The starting binder covers a largely hydrophobic surface of its target, a dienelactone hydrolase domain-containing protein from Bdelloidea. The surface is made of a strand and neighbouring helices, with charged residues around the rim. All structures and binding effects here are computed; none of these binders has been made or tested.

Target: MSFDVVIGFCYGAKIAVYLITHEELTSTIKAAIVAHPAFLTKEEATQIKRPTLFLCAETDHTFSPELEEYYKKELTTTGFGTFIKYPGTVHGFVTRPDGSQQSNEQSEKAKQDAIEYFKKNI

Starting binder, an 87-residue minibinder: MKQFDFIFIRKGIEVQVTIEYDEETNRVKVKVILKDPKGKILFPFEEEGDAEEIKDHLRVVKEIMSEVSEEFKELASAFDLAIGFLQ

Structure prediction before any mutation:
């Protein structure tokens, strides 16, 4: 099984970030996708060393607007971060949208954006 | 209780995944252990959730991986086995 790429959702996003912030593991990862992450810290933003796409819910208490802006600032400086925010969505929308038409459409868009990102960066 | 284990290794880093499924409660516990070549545990992780949530995550990963390349399409088939384990 290969892991030239990694994707993590919510809790799994912490594992994905671990793999791209630890040098002994980072060289094996070409790109990462982080969907509505939980448990991230500001310190990790400065340690990301691979292209990473953040699929951000519009409303998400686990990846707050303040933390998201900190990540954007740090990762724009290094060039490693790409951020997409999806209107009408809440935490978990990529794997379990809330059933509204907008949330369902944004969930499908996020999956397509993830596919395109991996294709570009591998 | 049922248990499904798999291990994969890339560049000397071992990733051990254990999925424990309690059919009576419909609860799933996922354990991930990353080890270096000497067997030192680098990152232990444990998470717990209902089987439907875990299956939804696996289905999205499979969908994304199957679209990226033929190499990942073959790996995505392994996720069908994991999803079937949780049914």

Each candidate is compared with the working design, the best so far, which is initially the starting binder.

## Candidate 1

In binder helix 1, Ile64 touches the target's Ile115 and Phe118, and Glu67 touches Ile115. What does I64M + E67K do?

Result: It is predicted to bind worse and is set aside. The binder cannot be placed reliably on the target, so contacts offer no explanation, and neither replacement can be blamed alone.

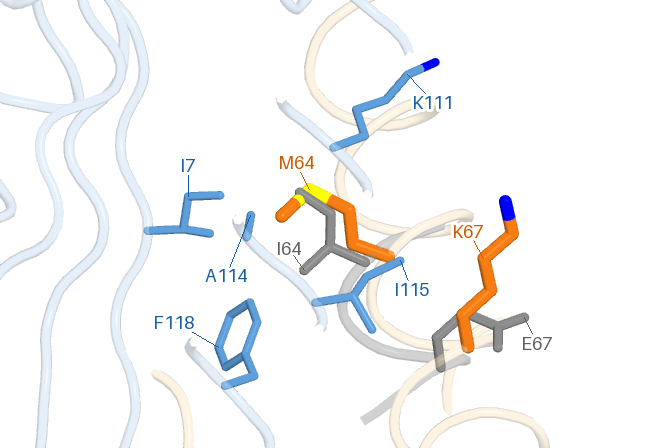
I64M + E67K near target Lys111, Ile115 and Phe118, with old side chains gray, new ones orange and target residues blue. Here and below, any dashes link polar atoms that lie close in one sampled model; a bond that most other predictions lack is treated as absent in the text.

## Candidate 2

Binder Phe8, in strand 1, has no lasting target contact, while Ile64 meets target Ile115 and Phe118. How does F8I + I64L fare?

Result: It is inferior by the score, again with an uncertain placement. Both candidates so far remove Ile64, which suggests that its shape matters, though neither isolates it.

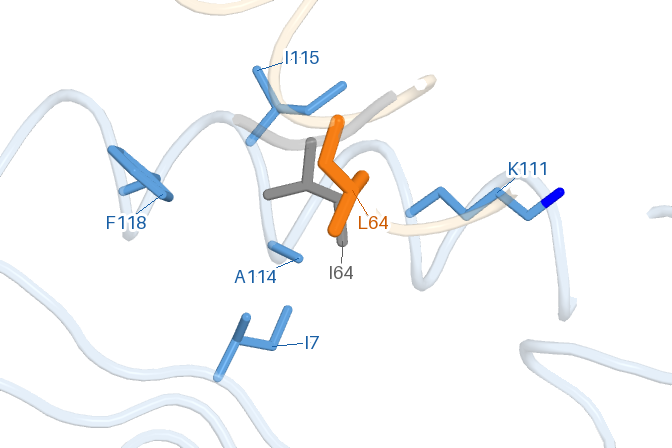
I64L near target Ile7, Ile115 and Phe118.

## Candidate 3

Pro44, in binder strand 4, makes no consistent contact with the target. What follows from P44Y?

Result: The replacement is expected to enhance affinity and enters the working design. Tyr44 forms a backbone-to-backbone hydrogen bond with target Val5 and rests against Ile15 and Leu19. The binder shifts, gaining contacts with target Phe3 while its Arg10 leaves Ser2 and Asp4. Proline lacks an amide hydrogen and suits strands poorly, so removing it probably lets binder and target strands pair.

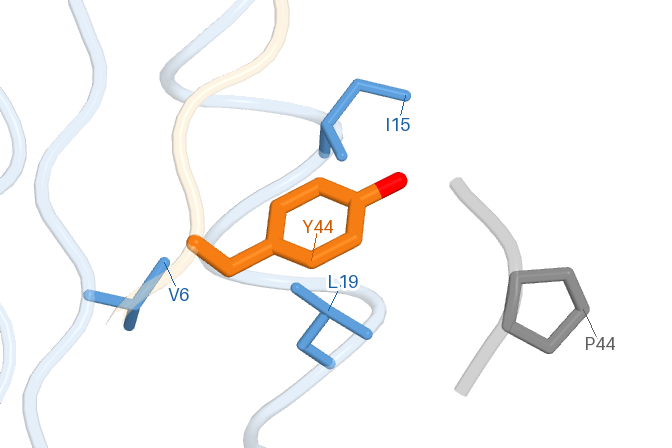
P44Y with target Val6, Ile15 and Leu19, the old binder overlaid on the new pose.

## Candidate 4

Binder Ile64 now sits among target Ile7, Lys111, Ala114 and Ile115. What is the effect of I64W?

Result: It is predicted to bind far worse, and no dependable arrangement emerges. Ile64 stays. Tryptophan may be too bulky, and the methionine and leucine candidates hint that the site favors isoleucine's particular branching.

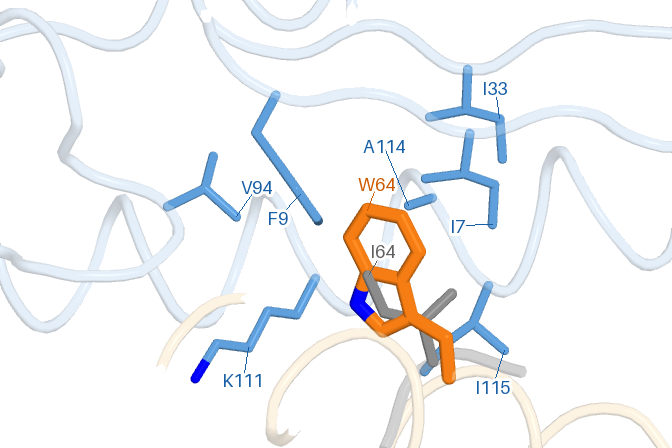
I64W among target residues including Ile7, Lys111, Ala114 and Ile115.

## Candidate 5

Glu53, in binder helix 1, lies against target Arg96. How does E53G compare?

Result: The score is essentially unchanged, and Glu53 is kept. Gly53 only grazes Arg96, and the hydrogen bond from binder His57 to target Thr95 disappears. Neither contact seems essential.

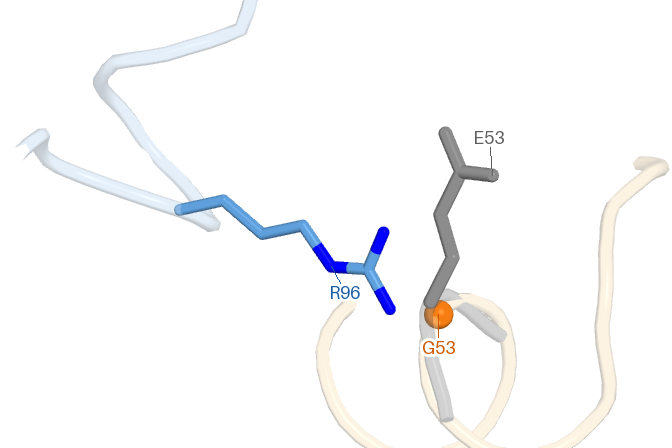
E53G beside target Arg96.

## Candidate 6

Leu42, in binder strand 4, touches target Phe3 and pairs its backbone with Val5. What does L42K bring?

Result: This candidate is superior by the score and becomes the working design. Lys42 keeps the backbone bond but gives up the Phe3 contact. Further along, binder Phe45 reaches target Ile7, and Glu47 hydrogen-bonds to the backbone of target Phe9. The strand may be better seated; lysine also suits the nearby target Asp4, although no salt bridge appears in this model.

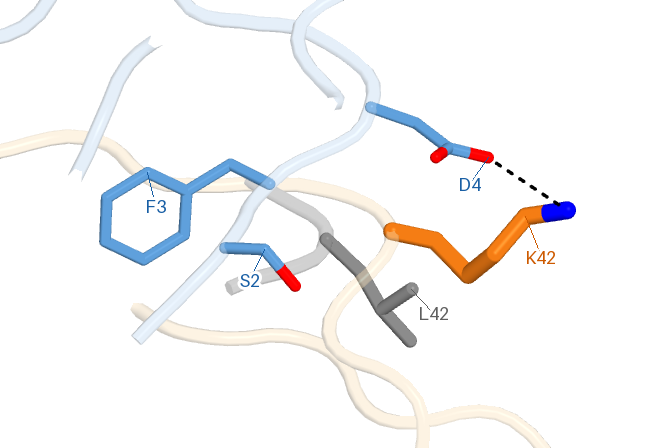
L42K beside target Ser2, Phe3 and Asp4.

## Candidate 7

Binder Val68, in helix 1, rests on target Phe118. What happens with V68D?

Result: A large reduction in affinity is expected, so Val68 remains. Asp68 holds no persistent target contact. A carboxylate is costly to bury against an aromatic ring, which probably explains the loss.

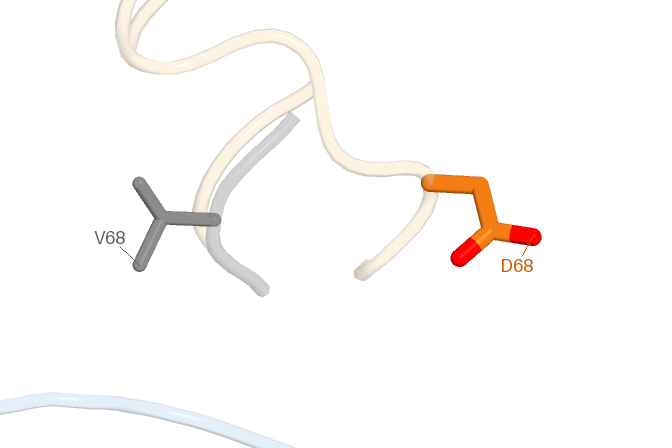
V68D with the old binder overlaid on the new pose and no target residue near enough to draw.

## Candidate 8

Phe45, in binder strand 4, touches target Ile7. How does F45W fare?

Result: It is predicted to bind worse and is dropped. Trp45 still touches Ile7, while binder Glu47 trades its close contact with target Gly12 for a hydrogen bond to that residue's backbone. These small changes do not clearly explain the outcome.

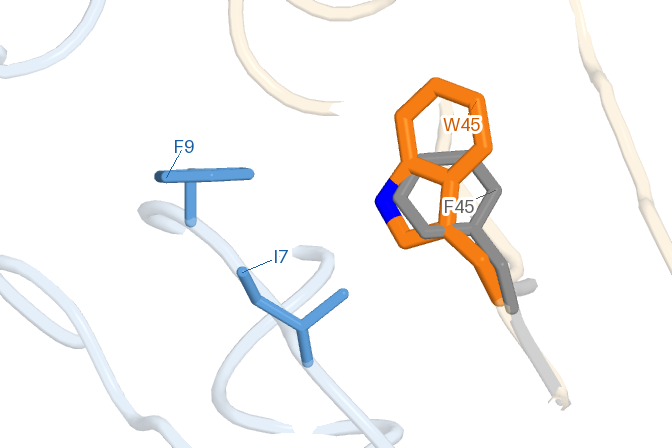
F45W next to target Ile7 and Phe9.

## Candidate 9

Binder Glu47, in strand 4, hydrogen-bonds to the backbone of target Phe9 and touches Gly12. Val60, in helix 1, meets target Phe9, Thr95 and Lys111. What does E47N + V60T do?

Result: The pair is expected to enhance affinity, and both replacements are carried forward. Asn47 bonds to the backbones of both Phe9 and Gly12, while Thr60 keeps valine's partners. Binder Lys40 and Ile41 also engage target Thr28. An amide can donate and accept hydrogen bonds, which may suit exposed backbone, but the credit cannot be divided between the replacements.

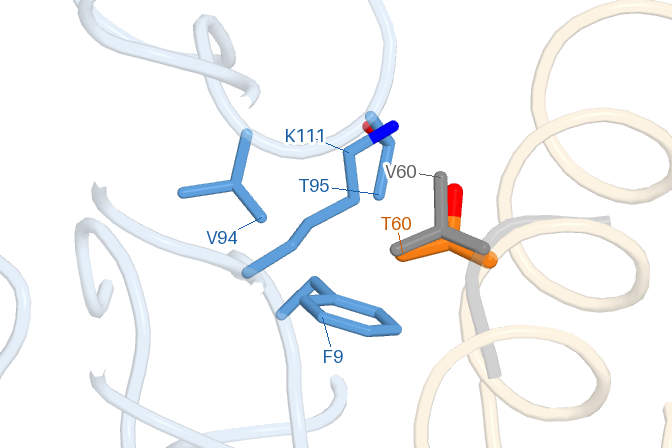
V60T with target Phe9, Val94, Thr95 and Lys111.

## Candidate 10

Leu34, in binder strand 3, touches target Phe3. Binder Lys42 now touches Phe3 too, forms a salt bridge with Asp4 and pairs with the Val5 backbone. How does L34V + K42L compare?

Result: It is inferior by the score, and neither replacement is kept. Both new residues touch Phe3, and Leu42 pairs with the backbones of Asp4 and Val5. The salt bridge passes to binder Lys40. The outcome fits the earlier preference for lysine at 42, although the shorter Val34 may contribute.

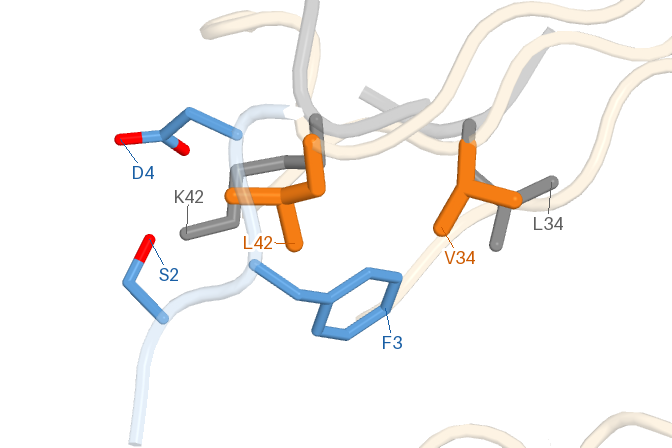
L34V + K42L near target Ser2, Phe3 and Asp4.

## Candidate 11

Glu71, in binder helix 2, lies against target Phe3. What is the effect of E71N?

Result: Predicted binding is about the same, and the working design stands. Asn71 touches target Met1 instead. The target's terminal loop seems to accommodate either polar side chain.

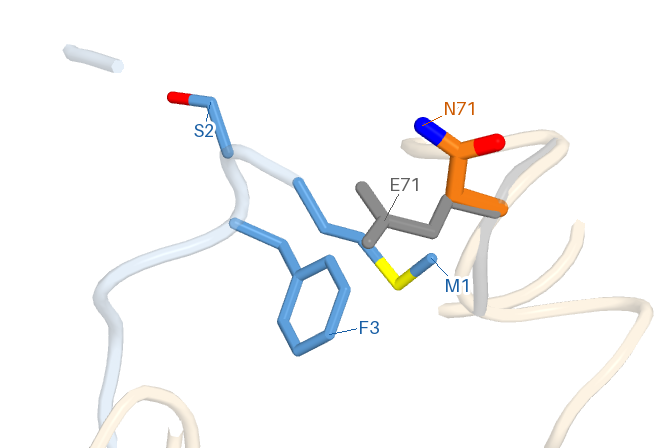
E71N near target Met1, Ser2 and Phe3.

## Candidate 12

Phe43, in binder strand 4, contacts target Phe3, Val5 and Ile7. What follows from F43I?

Result: The replacement is expected to reduce affinity and is set aside. Ile43 reaches only Val5, and binder Lys40 and Ile41 lose hold of target Thr28. Isoleucine is probably too small to span the patch that the ring covers.

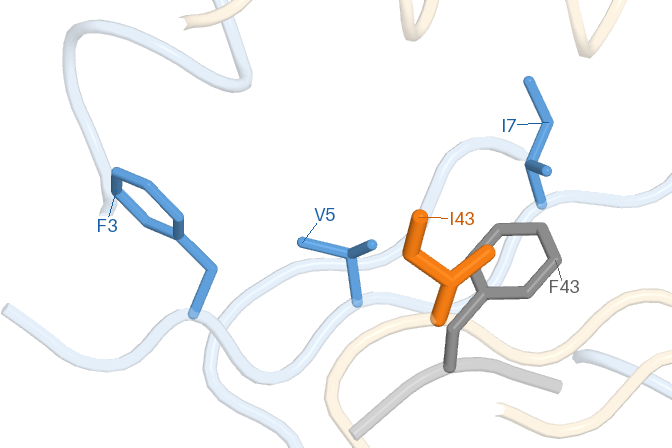
F43I with target Phe3, Val5 and Ile7.

## Candidate 13

Binder Lys40, in a loop, touches target Thr28, while Phe43 spans Phe3, Val5 and Ile7. How does K40Q + F43I fare?

Result: It is predicted to bind worse, so Lys40 and Phe43 stay. Gln40 hydrogen-bonds to target Ser2 and Asp4, but Ile43 merely brushes Val5. The new polar bonds apparently do not make up for the missing ring.

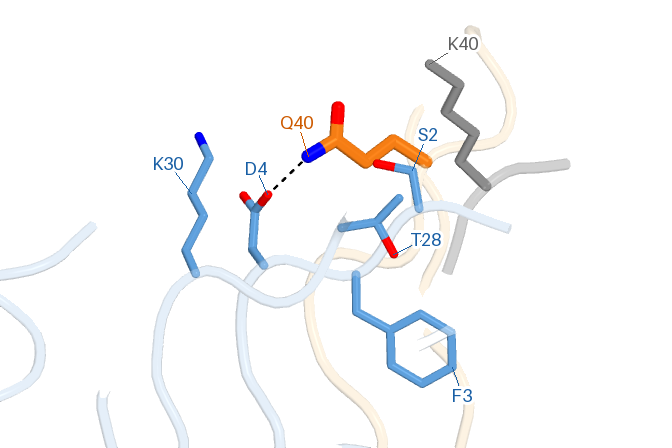
K40Q near target Ser2, Asp4 and Thr28.

## Candidate 14

His57, in binder helix 1, touches target Phe9 and hydrogen-bonds to Thr95. What does H57D do?

Result: It is superior by the score, and Asp57 joins the working design. It keeps the Phe9 contact but loses Thr95, which binder Asp56 now touches. Binder Tyr44 gains a backbone bond with target Ile7. The smaller side chain may let the strands pair more fully, though the link is indirect.

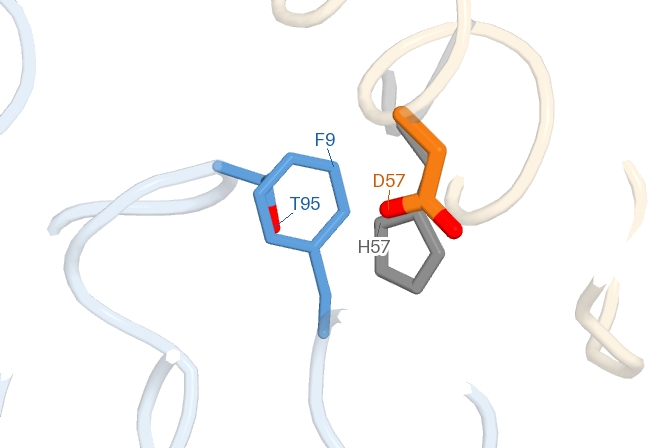
H57D beside target Phe9 and Thr95.

## Candidate 15

Binder Tyr44 pairs its backbone with target Val5 and Ile7 and touches Leu19. How does Y44L compare?

Result: Affinity is expected to fall, and Tyr44 is retained. Leu44 preserves the backbone bonds and the Leu19 contact, and adds target Val6, so the contacts do not account for the decline. Tyrosine may offer more than the absence of proline, perhaps a broader surface or a stronger preference for strands.

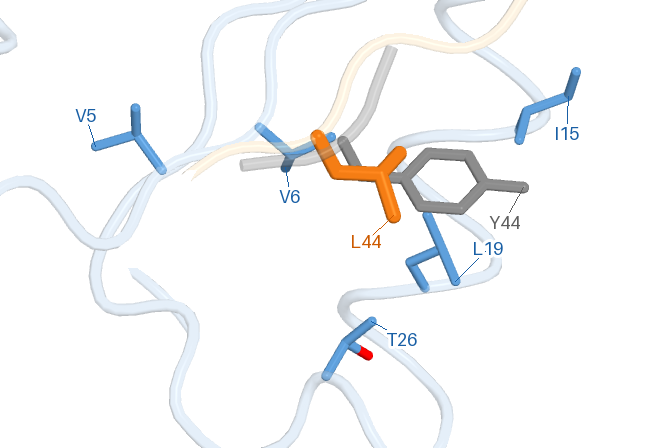
Y44L with target Val5, Val6, Ile15 and Leu19.

## Candidate 16

With Asp57 in place, binder Phe43 still covers target Phe3, Val5 and Ile7. What does F43I do in this setting?

Result: It is again inferior by the score and is dropped. Ile43 retains only Val5, and the binder's loop lets go of target Thr28. The repetition strengthens the case for a large ring here.

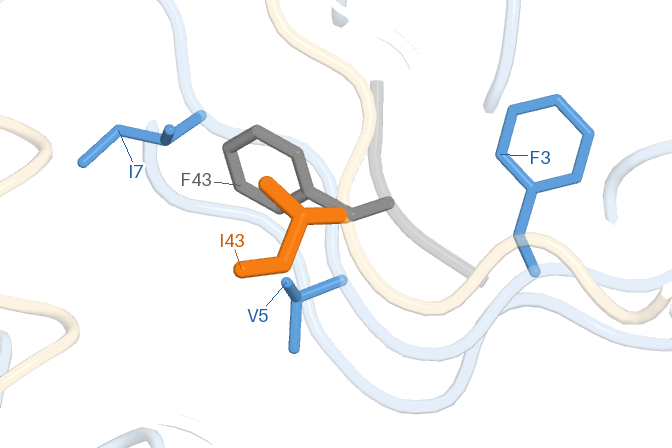
F43I beside target Phe3, Val5 and Ile7.

## Candidate 17

Ala76, in binder helix 2, has no regular contact with the target. What happens with A76K?

Result: It is predicted to bind worse, and Ala76 stays. Lys76 makes no lasting target contact either, yet binder Lys40 and Ile41 move from target Thr28 toward Asp4. Any effect is likely indirect, perhaps through the binder's own fold.

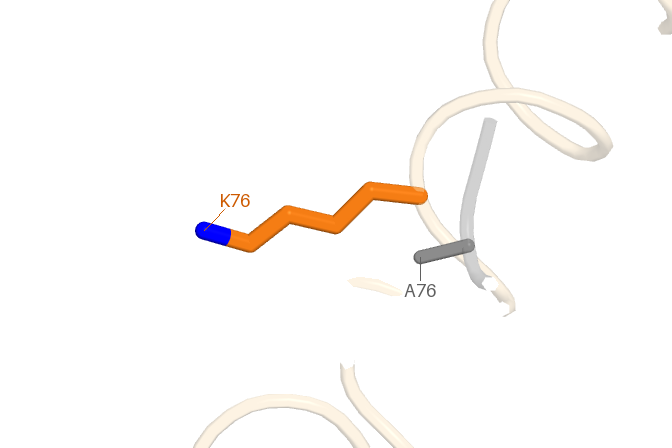
A76K, with no target residue close enough to show.

## What the target wants

The best design overall is candidate 14, which carries L42K + P44Y + E47N + H57D + V60T. It is predicted to bind far better than the starting binder, and its interface is modelled with confidence.

Final binder: MKQFDFIFIRKGIEVQVTIEYDEETNRVKVKVILKDPKGKIKFYFENEGDAEEIKDDLRTVKEIMSEVSEEFKELASAFDLAIGFLQ

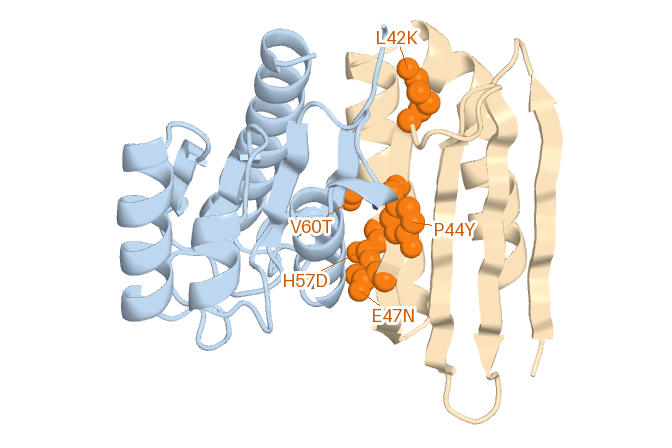
The final complex, with the target pale blue, the binder pale orange and side chains that differ from the start as orange spheres.

The predictions favor a binder whose strand 4 pairs with the target backbone from Asp4 to Ile7. Along that strand they favor lysine at 42 beside target Asp4, phenylalanine at 43 across Phe3, Val5 and Ile7, tyrosine at 44 against Leu19, and phenylalanine at 45 near Phe9. Asparagine at 47, bonding to the backbones of target Phe9 and Gly12, is supported only together with threonine at 60.

In helix 1, the predictions favor branched hydrophobic side chains, Ile64 and Val68, against target Ile115 and Phe118, and aspartate over histidine at 57. Salt bridges from binder Asp56 to target Arg96 and from Glu63 to Lys111 line the rim, though no candidate probes them. Binder positions 53 and 71 appear tolerant.

The choices to avoid, by these predictions, are proline or leucine at 44, isoleucine in place of the ring at 43, tryptophan at 45 or 64, aspartate at 68 and lysine at 76.